Q: What chemical problem does this site on the bacterial DNA protection during starvation protein pose?

A: Its largely helical surface mixes greasy side chains with histidines and charged groups, so a binder must cover the former without stranding the latter. Every structure here is computed, and the verdicts rest on predictions, not measured affinities.

Q: Here is the target: MSTIIGISEENRKAVAFELSKLLADEFTLYAKTRNAHWNVEGNDFHAMHLFFESQYEQLDDIMDGVAERIRTLGHYAPATLKSFLQLTHLTEKTHDKNDSPSFIKELLEDHQSIIEFIRGNIEPFASKYHDYGTSDYITGLMEDHEKMAWMLRAHLS

And the starting three-helix minibinder: GRMREKLAKFLDLADPDNPNHAETLEAFIEFADAEERAKTTGDEEEVERAFLRYIAAYRRLMQ

Here is the predicted structure of the unmutated complex.
Amino acid sequence: MSTIIGISEENRKAVAFELSKLLADEFTLYAKTRNAHWNVEGNDFHAMHLFFESQYEQLDDIMDGVAERIRTLGHYAPATLKSFLQLTHLTEKTHDKNDSPSFIKELLEDHQSIIEFIRGNIEPFASKYHDYGTSDYITGLMEDHEKMAWMLRAHLS
Amino acid sequence: GRMREKLAKFLDLADPDNPNHAETLEAFIEFADAEERAKTTGDEEEVERAFLRYIAAYRRLMQ
């Protein structure tokens, strides 16, 4: 059908593609936050182990919501490691150190990248693609990432 | 909950010669509990207060 939920297939496809890039970034950040959880060293190991777990658990919920929004638009969500690596704008870096500041700074850069990607889509989703629902939805995700970033940054001083 | 179970395990492993380890972990669980409550109450001010208490304890640990 040319219109589902009041949005044309052309527009639903465009929004779903941007959300698929977001999902790939979210999965990549999730994996990197798991890396921090597993591999952090230092006097703060136990606290950071729990804190990074709380963060990747929130990212898991975010991923589920993004994937379900793609499905609501009538498209399948990408769900393979190859597709995520092809779609993500994030990079995987190797640290020289496994201390918490090194992990936190890397994760902060990734949250900021995701925030910028979301912000760039808020207006076009509403005005160009007529998907006010998804525009509002990703505005909420941007706020979630801003709070997660604040909590990460708070550990740095 | 699950976080409390993990905290109990880590408290058993905490360095008894440094009370800041246990203090920081206990403050973290209070923050995690506040987050869980906020899912139903919406009380984000409680979450922020608990998080800042955790950060204060964390900073004492890292001195």

Each design modifies the parent, the best binder so far. Binder Leu61, in helix 3, forms a backbone hydrogen bond with target Asn43. If the parent acquires Leu61→Gln, which way does binding move?

A: Probably nowhere. Gln61 hydrogen-bonds to that asparagine's backbone, and binder His21 shifts from target Asn43 to His46, apparently an even trade.

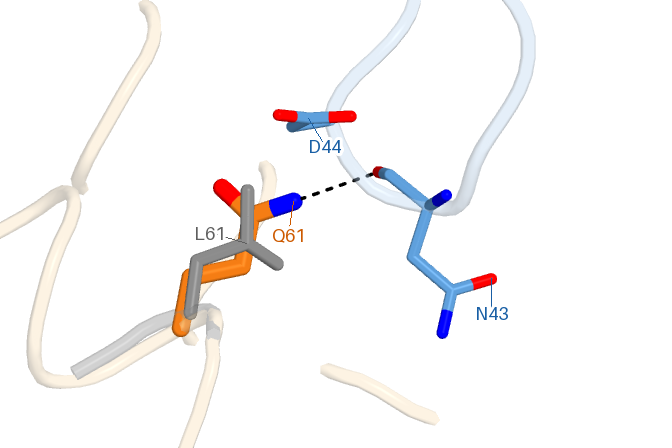
Leu61→Gln beside target Asn43 and Asp44, with the old side chain gray, the new one orange and target residues blue. The close-ups each come from a single predicted structure, whose polar contacts are dashed; the description keeps to bonds found in a majority of the models.

Q: Glu44, in binder helix 3, forms a salt bridge with target Lys147. Does the Glu44→Val variant hold on more tightly?

A: Seemingly not; its grip stays similar. Valine only grazes the lysine, so the bridge looks dispensable, perhaps because water competes for both charges.

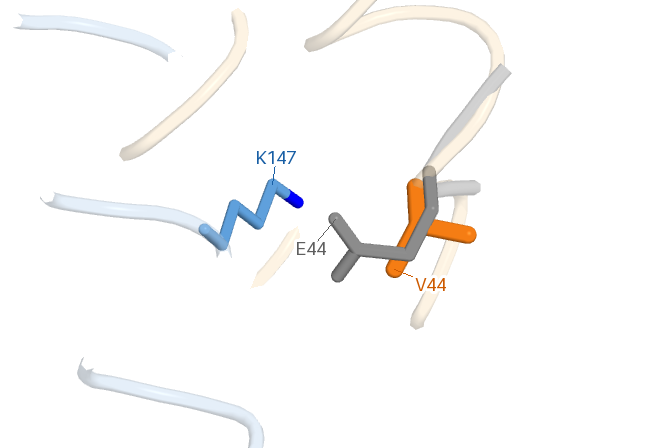
Glu44→Val near target Lys147.

Q: Binder Leu25, in helix 2, rests against target His46, while binder Phe51, in helix 3, covers target Trp150, Met151, Ala154 and His155. Does binding survive Leu25→Ile with Phe51→His?

A: No, it is predicted to weaken sharply. Ile25 keeps its contact, but His51 loses target Ala154 and His155. The smaller, polar ring is the likelier culprit, though the mutations come together.

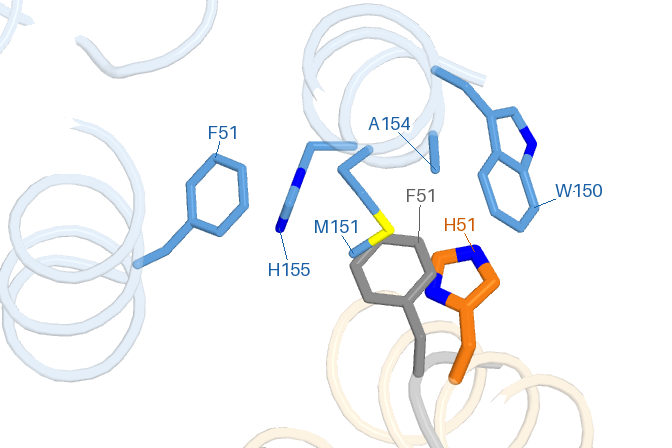
Phe51→His among target Trp150, Met151, Ala154 and His155.

Q: Would ordering Phe51→Leu with Leu61→Ile, at that same patch and beside target Asn43, give me a better binder?

A: No, a much worse one, by prediction. Ile61 keeps the backbone bond and adds packing, but Leu51 also loses target Ala154 and His155. Being greasy may not suffice without phenylalanine's reach.

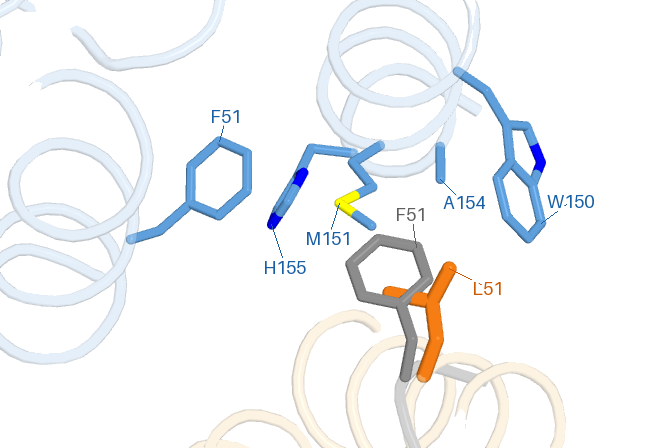
Phe51→Leu among target Trp150, Met151, Ala154 and His155.

Q: Suppose the ring on that patch gains a hydroxyl, through Phe51→Tyr alone. Where does binding go?

A: Downward, most likely. Tyr51 hydrogen-bonds to the backbone of target Met151, yet gives up Ala154 and His155. Accommodating the hydroxyl probably displaces the ring.

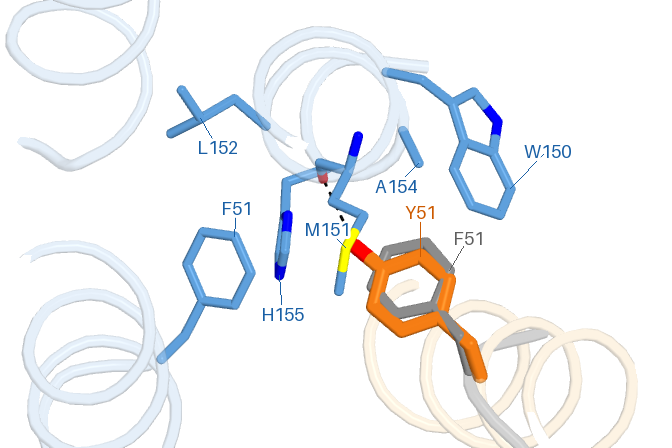
Phe51→Tyr among target Trp150, Met151, Ala154 and His155.

Q: Arg59, in binder helix 3, hydrogen-bonds to the backbone of target Ala154 and Ser157 and leans on the serine. Does Arg59→Gln tighten the hold?

A: Seemingly not; the predicted hold is similar. Glutamine hardly reaches either residue, suggesting that these bonds at the target's chain end add little.

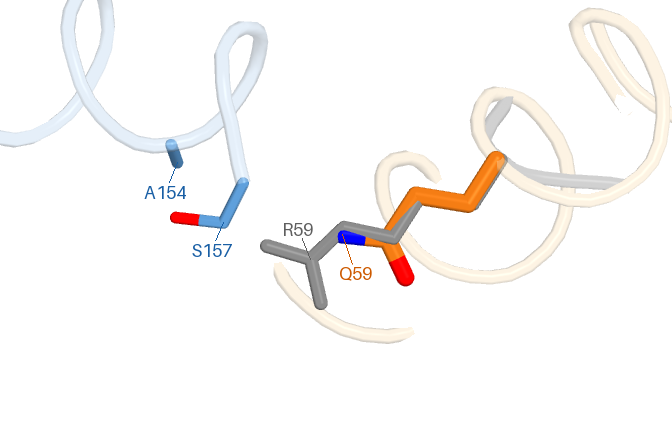
Arg59→Gln near target Ala154 and Ser157.

Q: Leu7, in binder helix 1, has no consistent target contact. Does binding survive Leu7→Tyr intact?

A: Yes, and it is predicted to improve, making this the new parent. Tyr7 reaches target Leu50, plausibly burying more greasy surface. Nearby, binder Lys6 gains a salt bridge to target Glu57 and binder Leu13 meets target His46, while binder Arg2 loses its bridges and Met3 its packing.

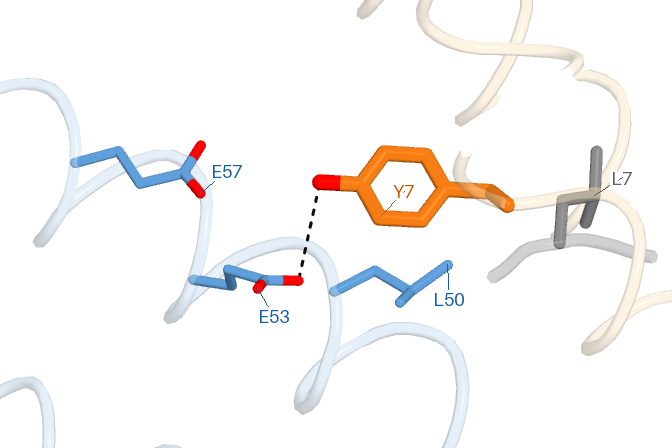
Leu7→Tyr near target Leu50, Glu53 and Glu57.

Q: Phe10, in the same helix, lies against target His46, His49 and Leu50. Would ordering Phe10→Trp get me a better binder?

A: No, an equivalent one is expected. Tryptophan touches the same residues, so its extra bulk apparently finds nothing new.

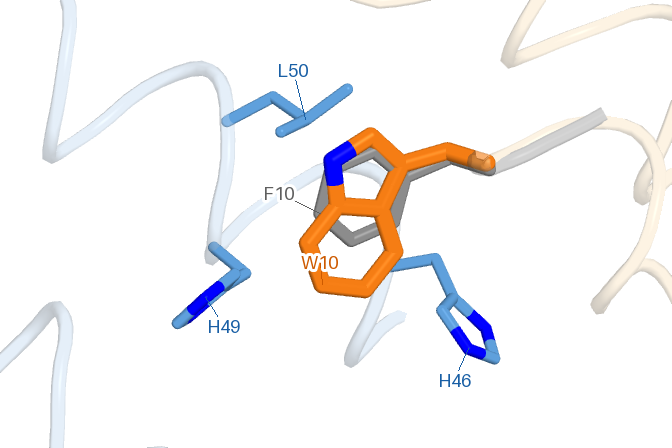
Phe10→Trp against target His46, His49 and Leu50.

Q: Glu35, in binder helix 2, skims target Met151, on the patch that binder Phe51 covers. Which way would Glu35→Tyr with Phe51→Trp move binding?

A: Downward, most likely. Tyr35 only brushes target Gln58 and Lys147. Trp51 reaches the target's own Phe51 but loses His155. Every replacement at binder position 51 loses that histidine, a plausible common cause, though Tyr35 may contribute here.

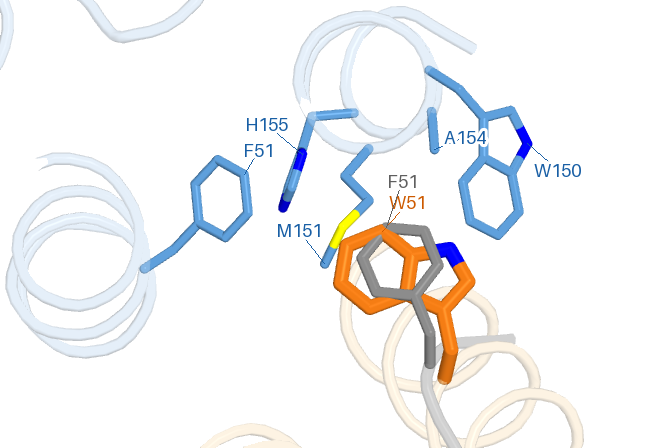
Phe51→Trp among target Phe51, Trp150, Met151, Ala154 and His155.

Q: In binder helix 3, Leu52 grazes target Trp150, and Tyr54 both presses against and hydrogen-bonds to target His155. Does Leu52→Phe with Tyr54→His grip more tightly?

A: Seemingly not; the predicted grip loosens greatly. No reliable bound arrangement emerges, so new contacts are unknown. Histidine may be too short to replace tyrosine, or Phe52 may crowd its neighbours.

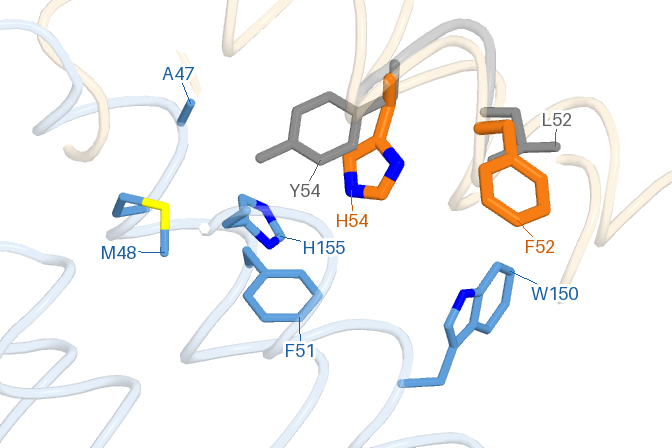
Tyr54→His and Leu52→Phe overlaid on the parent's pose, near target Trp150 and His155.

Q: Further along, binder Ile55 sits against target Ala154 and His155. Binder Tyr58 contacts target Asp44, Met48 and His155, hydrogen-bonding to Asp44 and Ser100. Does binding survive Ile55→Tyr with Tyr58→Ser?

A: No, it is predicted to fall steeply, and the binder's placement becomes uncertain. Serine could leave a cavity and Tyr55 could clash; either might be enough.

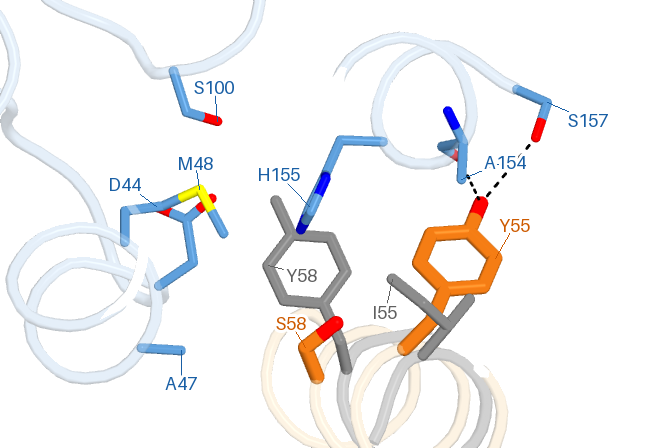
Tyr58→Ser and Ile55→Tyr near target Asp44, Met48, Ala154 and His155.

Q: In this parent, binder Arg59 hydrogen-bonds to the backbone of target Ala154. Is Arg59→Ala a better binder to order?

A: No, an equivalent one, by prediction. Alanine makes no lasting contact, which supports the arginine being optional.

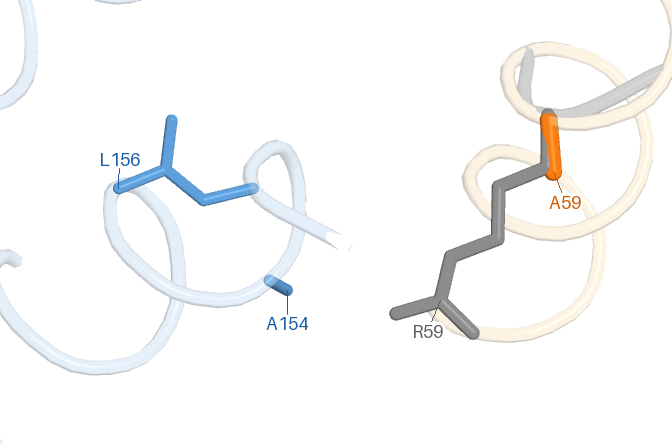
Arg59→Ala near target Ala154 and Leu156.

Q: Binder Leu13, in helix 1, touches target His46. Binder Leu61 now lies against target Asn43 and Asp44, keeping its backbone bond. Where would Leu13→Gln with Leu61→Phe take binding?

A: Upward, most likely, and this becomes the parent. Gln13 adds a hydrogen bond to target His46, while Phe61 rests on Asn43 without the backbone bond. Binder His21, Leu25 and Leu52 gain packing with target His46, Ala47 and Trp150 respectively, although His21 and Tyr58 lose bonds to target Asn43 and Ser100. Closer overall seating may explain the gain, which neither mutation can claim alone.

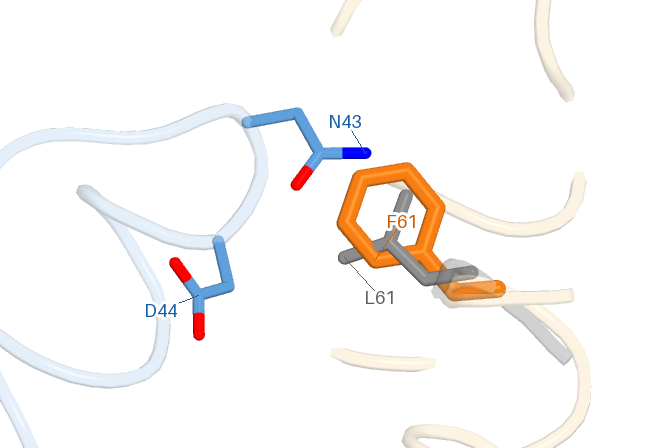
Leu61→Phe beside target Asn43 and Asp44.

Q: Binder Ile55 still meets target Ala154 and His155. Does the Ile55→Gln variant hold on more tightly?

A: Seemingly not; its modelled grip is far looser, with no dependable placement. This lone mutation suggests that the spot needs a compact, nonpolar side chain, since burying an amide costs its bonds to water.

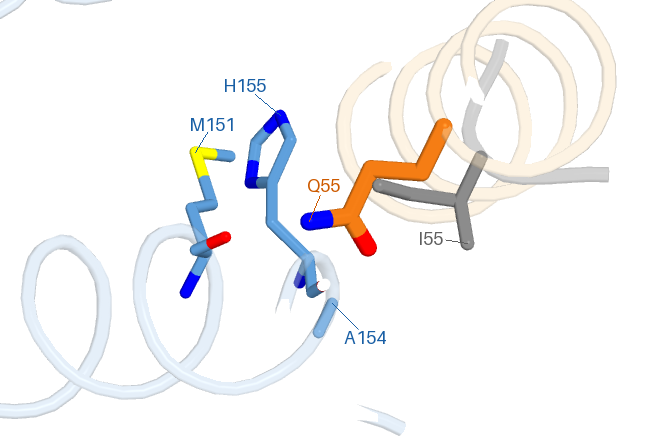
Ile55→Gln overlaid on the parent's pose, near target Met151, Ala154 and His155.

Q: Binder Leu25 now touches target His46 and Ala47, and binder Arg59 contacts target Ala154 and Ser157. Does binding survive Leu25→Lys with Arg59→Leu?

A: No, predicted binding drops sharply, and the complex is too uncertain to read. Since position 59 tolerates glutamine and alanine, burying a charge at 25 is the stronger suspect.

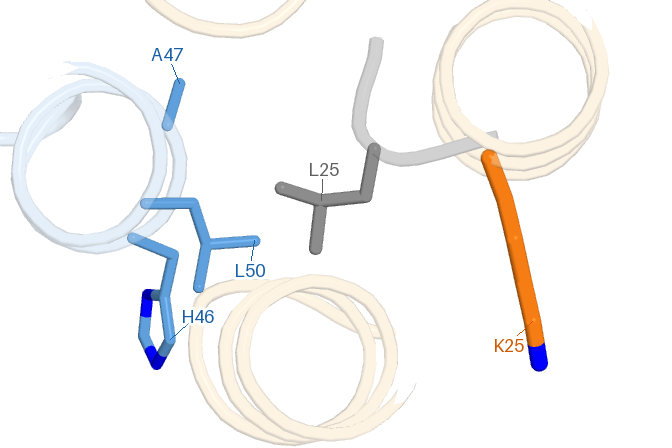
Leu25→Lys overlaid on the parent's pose, near target His46, Ala47 and Leu50.

Q: Would ordering Ile55→His with Arg59→Met, replacing both of those neighbours of target Ala154, give me a better binder?

A: No, a far worse one is expected, without a trustworthy docking position. Histidine's polar ring probably fits poorly at 55, echoing glutamine, although Met59 is not tested separately.

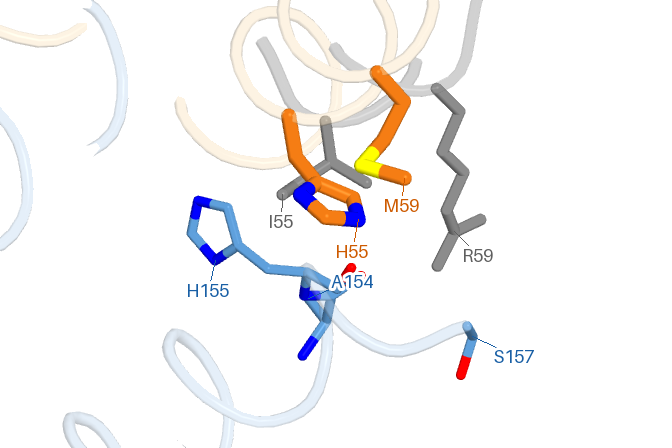
Ile55→His and Arg59→Met overlaid on the parent's pose, near target Ala154, His155 and Ser157.

Q: Val47, in binder helix 3, skims target Lys147 and Met151, while binder Tyr54 keeps its bond to target His155. How would binding move with Val47→Tyr and Tyr54→Phe?

A: Steeply downward, most likely, with no settled binding geometry. Phenylalanine lacks the hydroxyl for that bond, but crowding by Tyr47 is also possible.

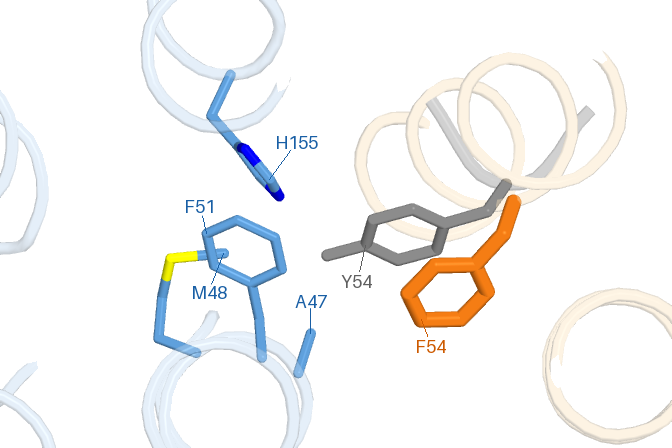
Tyr54→Phe overlaid on the parent's pose, near target Ala47, Met48, Phe51 and His155.

Q: Binder Phe10 now contacts target His49 and Leu50, and binder Gln13 hydrogen-bonds to target His46. Does Phe10→Tyr with Gln13→Ala hold more tightly?

A: Seemingly not; the predicted hold is about the same. Ala13 nearly loses target His46, while Tyr10 reaches it and hydrogen-bonds to His49. The changes may cancel, or neither bond may matter much.

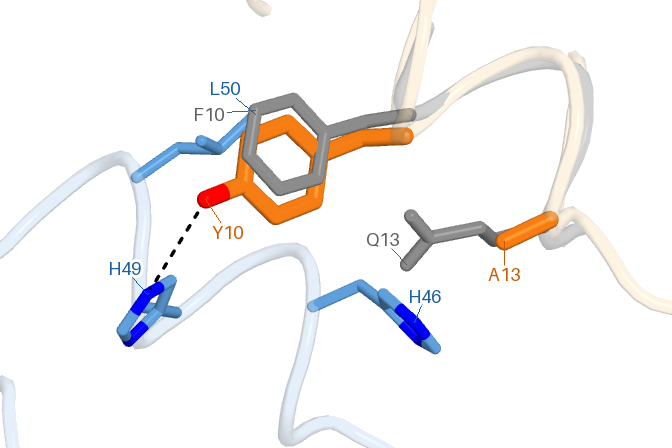
Phe10→Tyr and Gln13→Ala near target His46, His49 and Leu50.

Q: Does binding survive Leu25→Phe, replacing the leucine against target His46 and Ala47?

A: No, it is predicted to weaken. Phe25 trades target Ala47 for Leu50, and binder Gln13 loses its packing against target His46. The ring seems to fit this space less well than leucine.

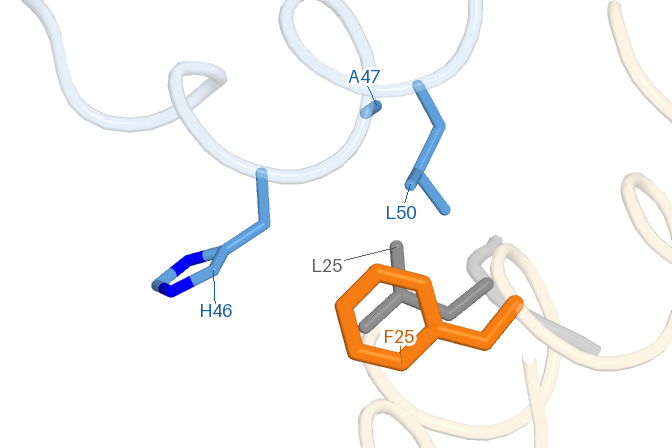
Leu25→Phe near target His46, Ala47 and Leu50.

Q: Which design comes out best overall?

A: The one carrying Leu7→Tyr, Leu13→Gln and Leu61→Phe, which has a confidently modelled interface and is predicted to bind better than the start: GRMREKYAKFLDQADPDNPNHAETLEAFIEFADAEERAKTTGDEEEVERAFLRYIAAYRRFMQ

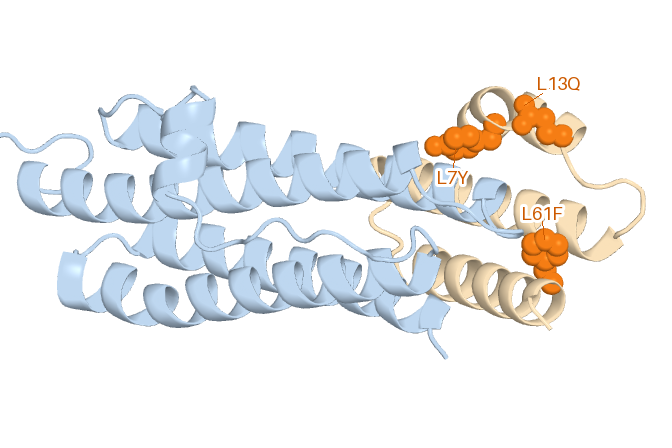
The final complex, with the target pale blue, the binder pale orange and side chains that differ from the start as orange spheres.

Q: What does this target want from a binder?

A: The predictions favor keeping helix 3 closely fitted around target His155, with phenylalanine at binder position 51 and compact, nonpolar isoleucine at 55. They also favor retaining Tyr54 and Tyr58, which combine packing with hydrogen bonds, though both are only changed in paired mutations.

Around target His46 and Leu50, they favor aromatic rings at binder positions 7 and 10 and leucine at 25. Gln13 and Phe61 help as a pair, while binder Glu44 and Arg59 appear replaceable. Avoid resizing the ring at 51, polar groups at 55, and a bulky ring or probably a charge at 25. Above all, avoid trading close nonpolar packing for an extra hydrogen bond.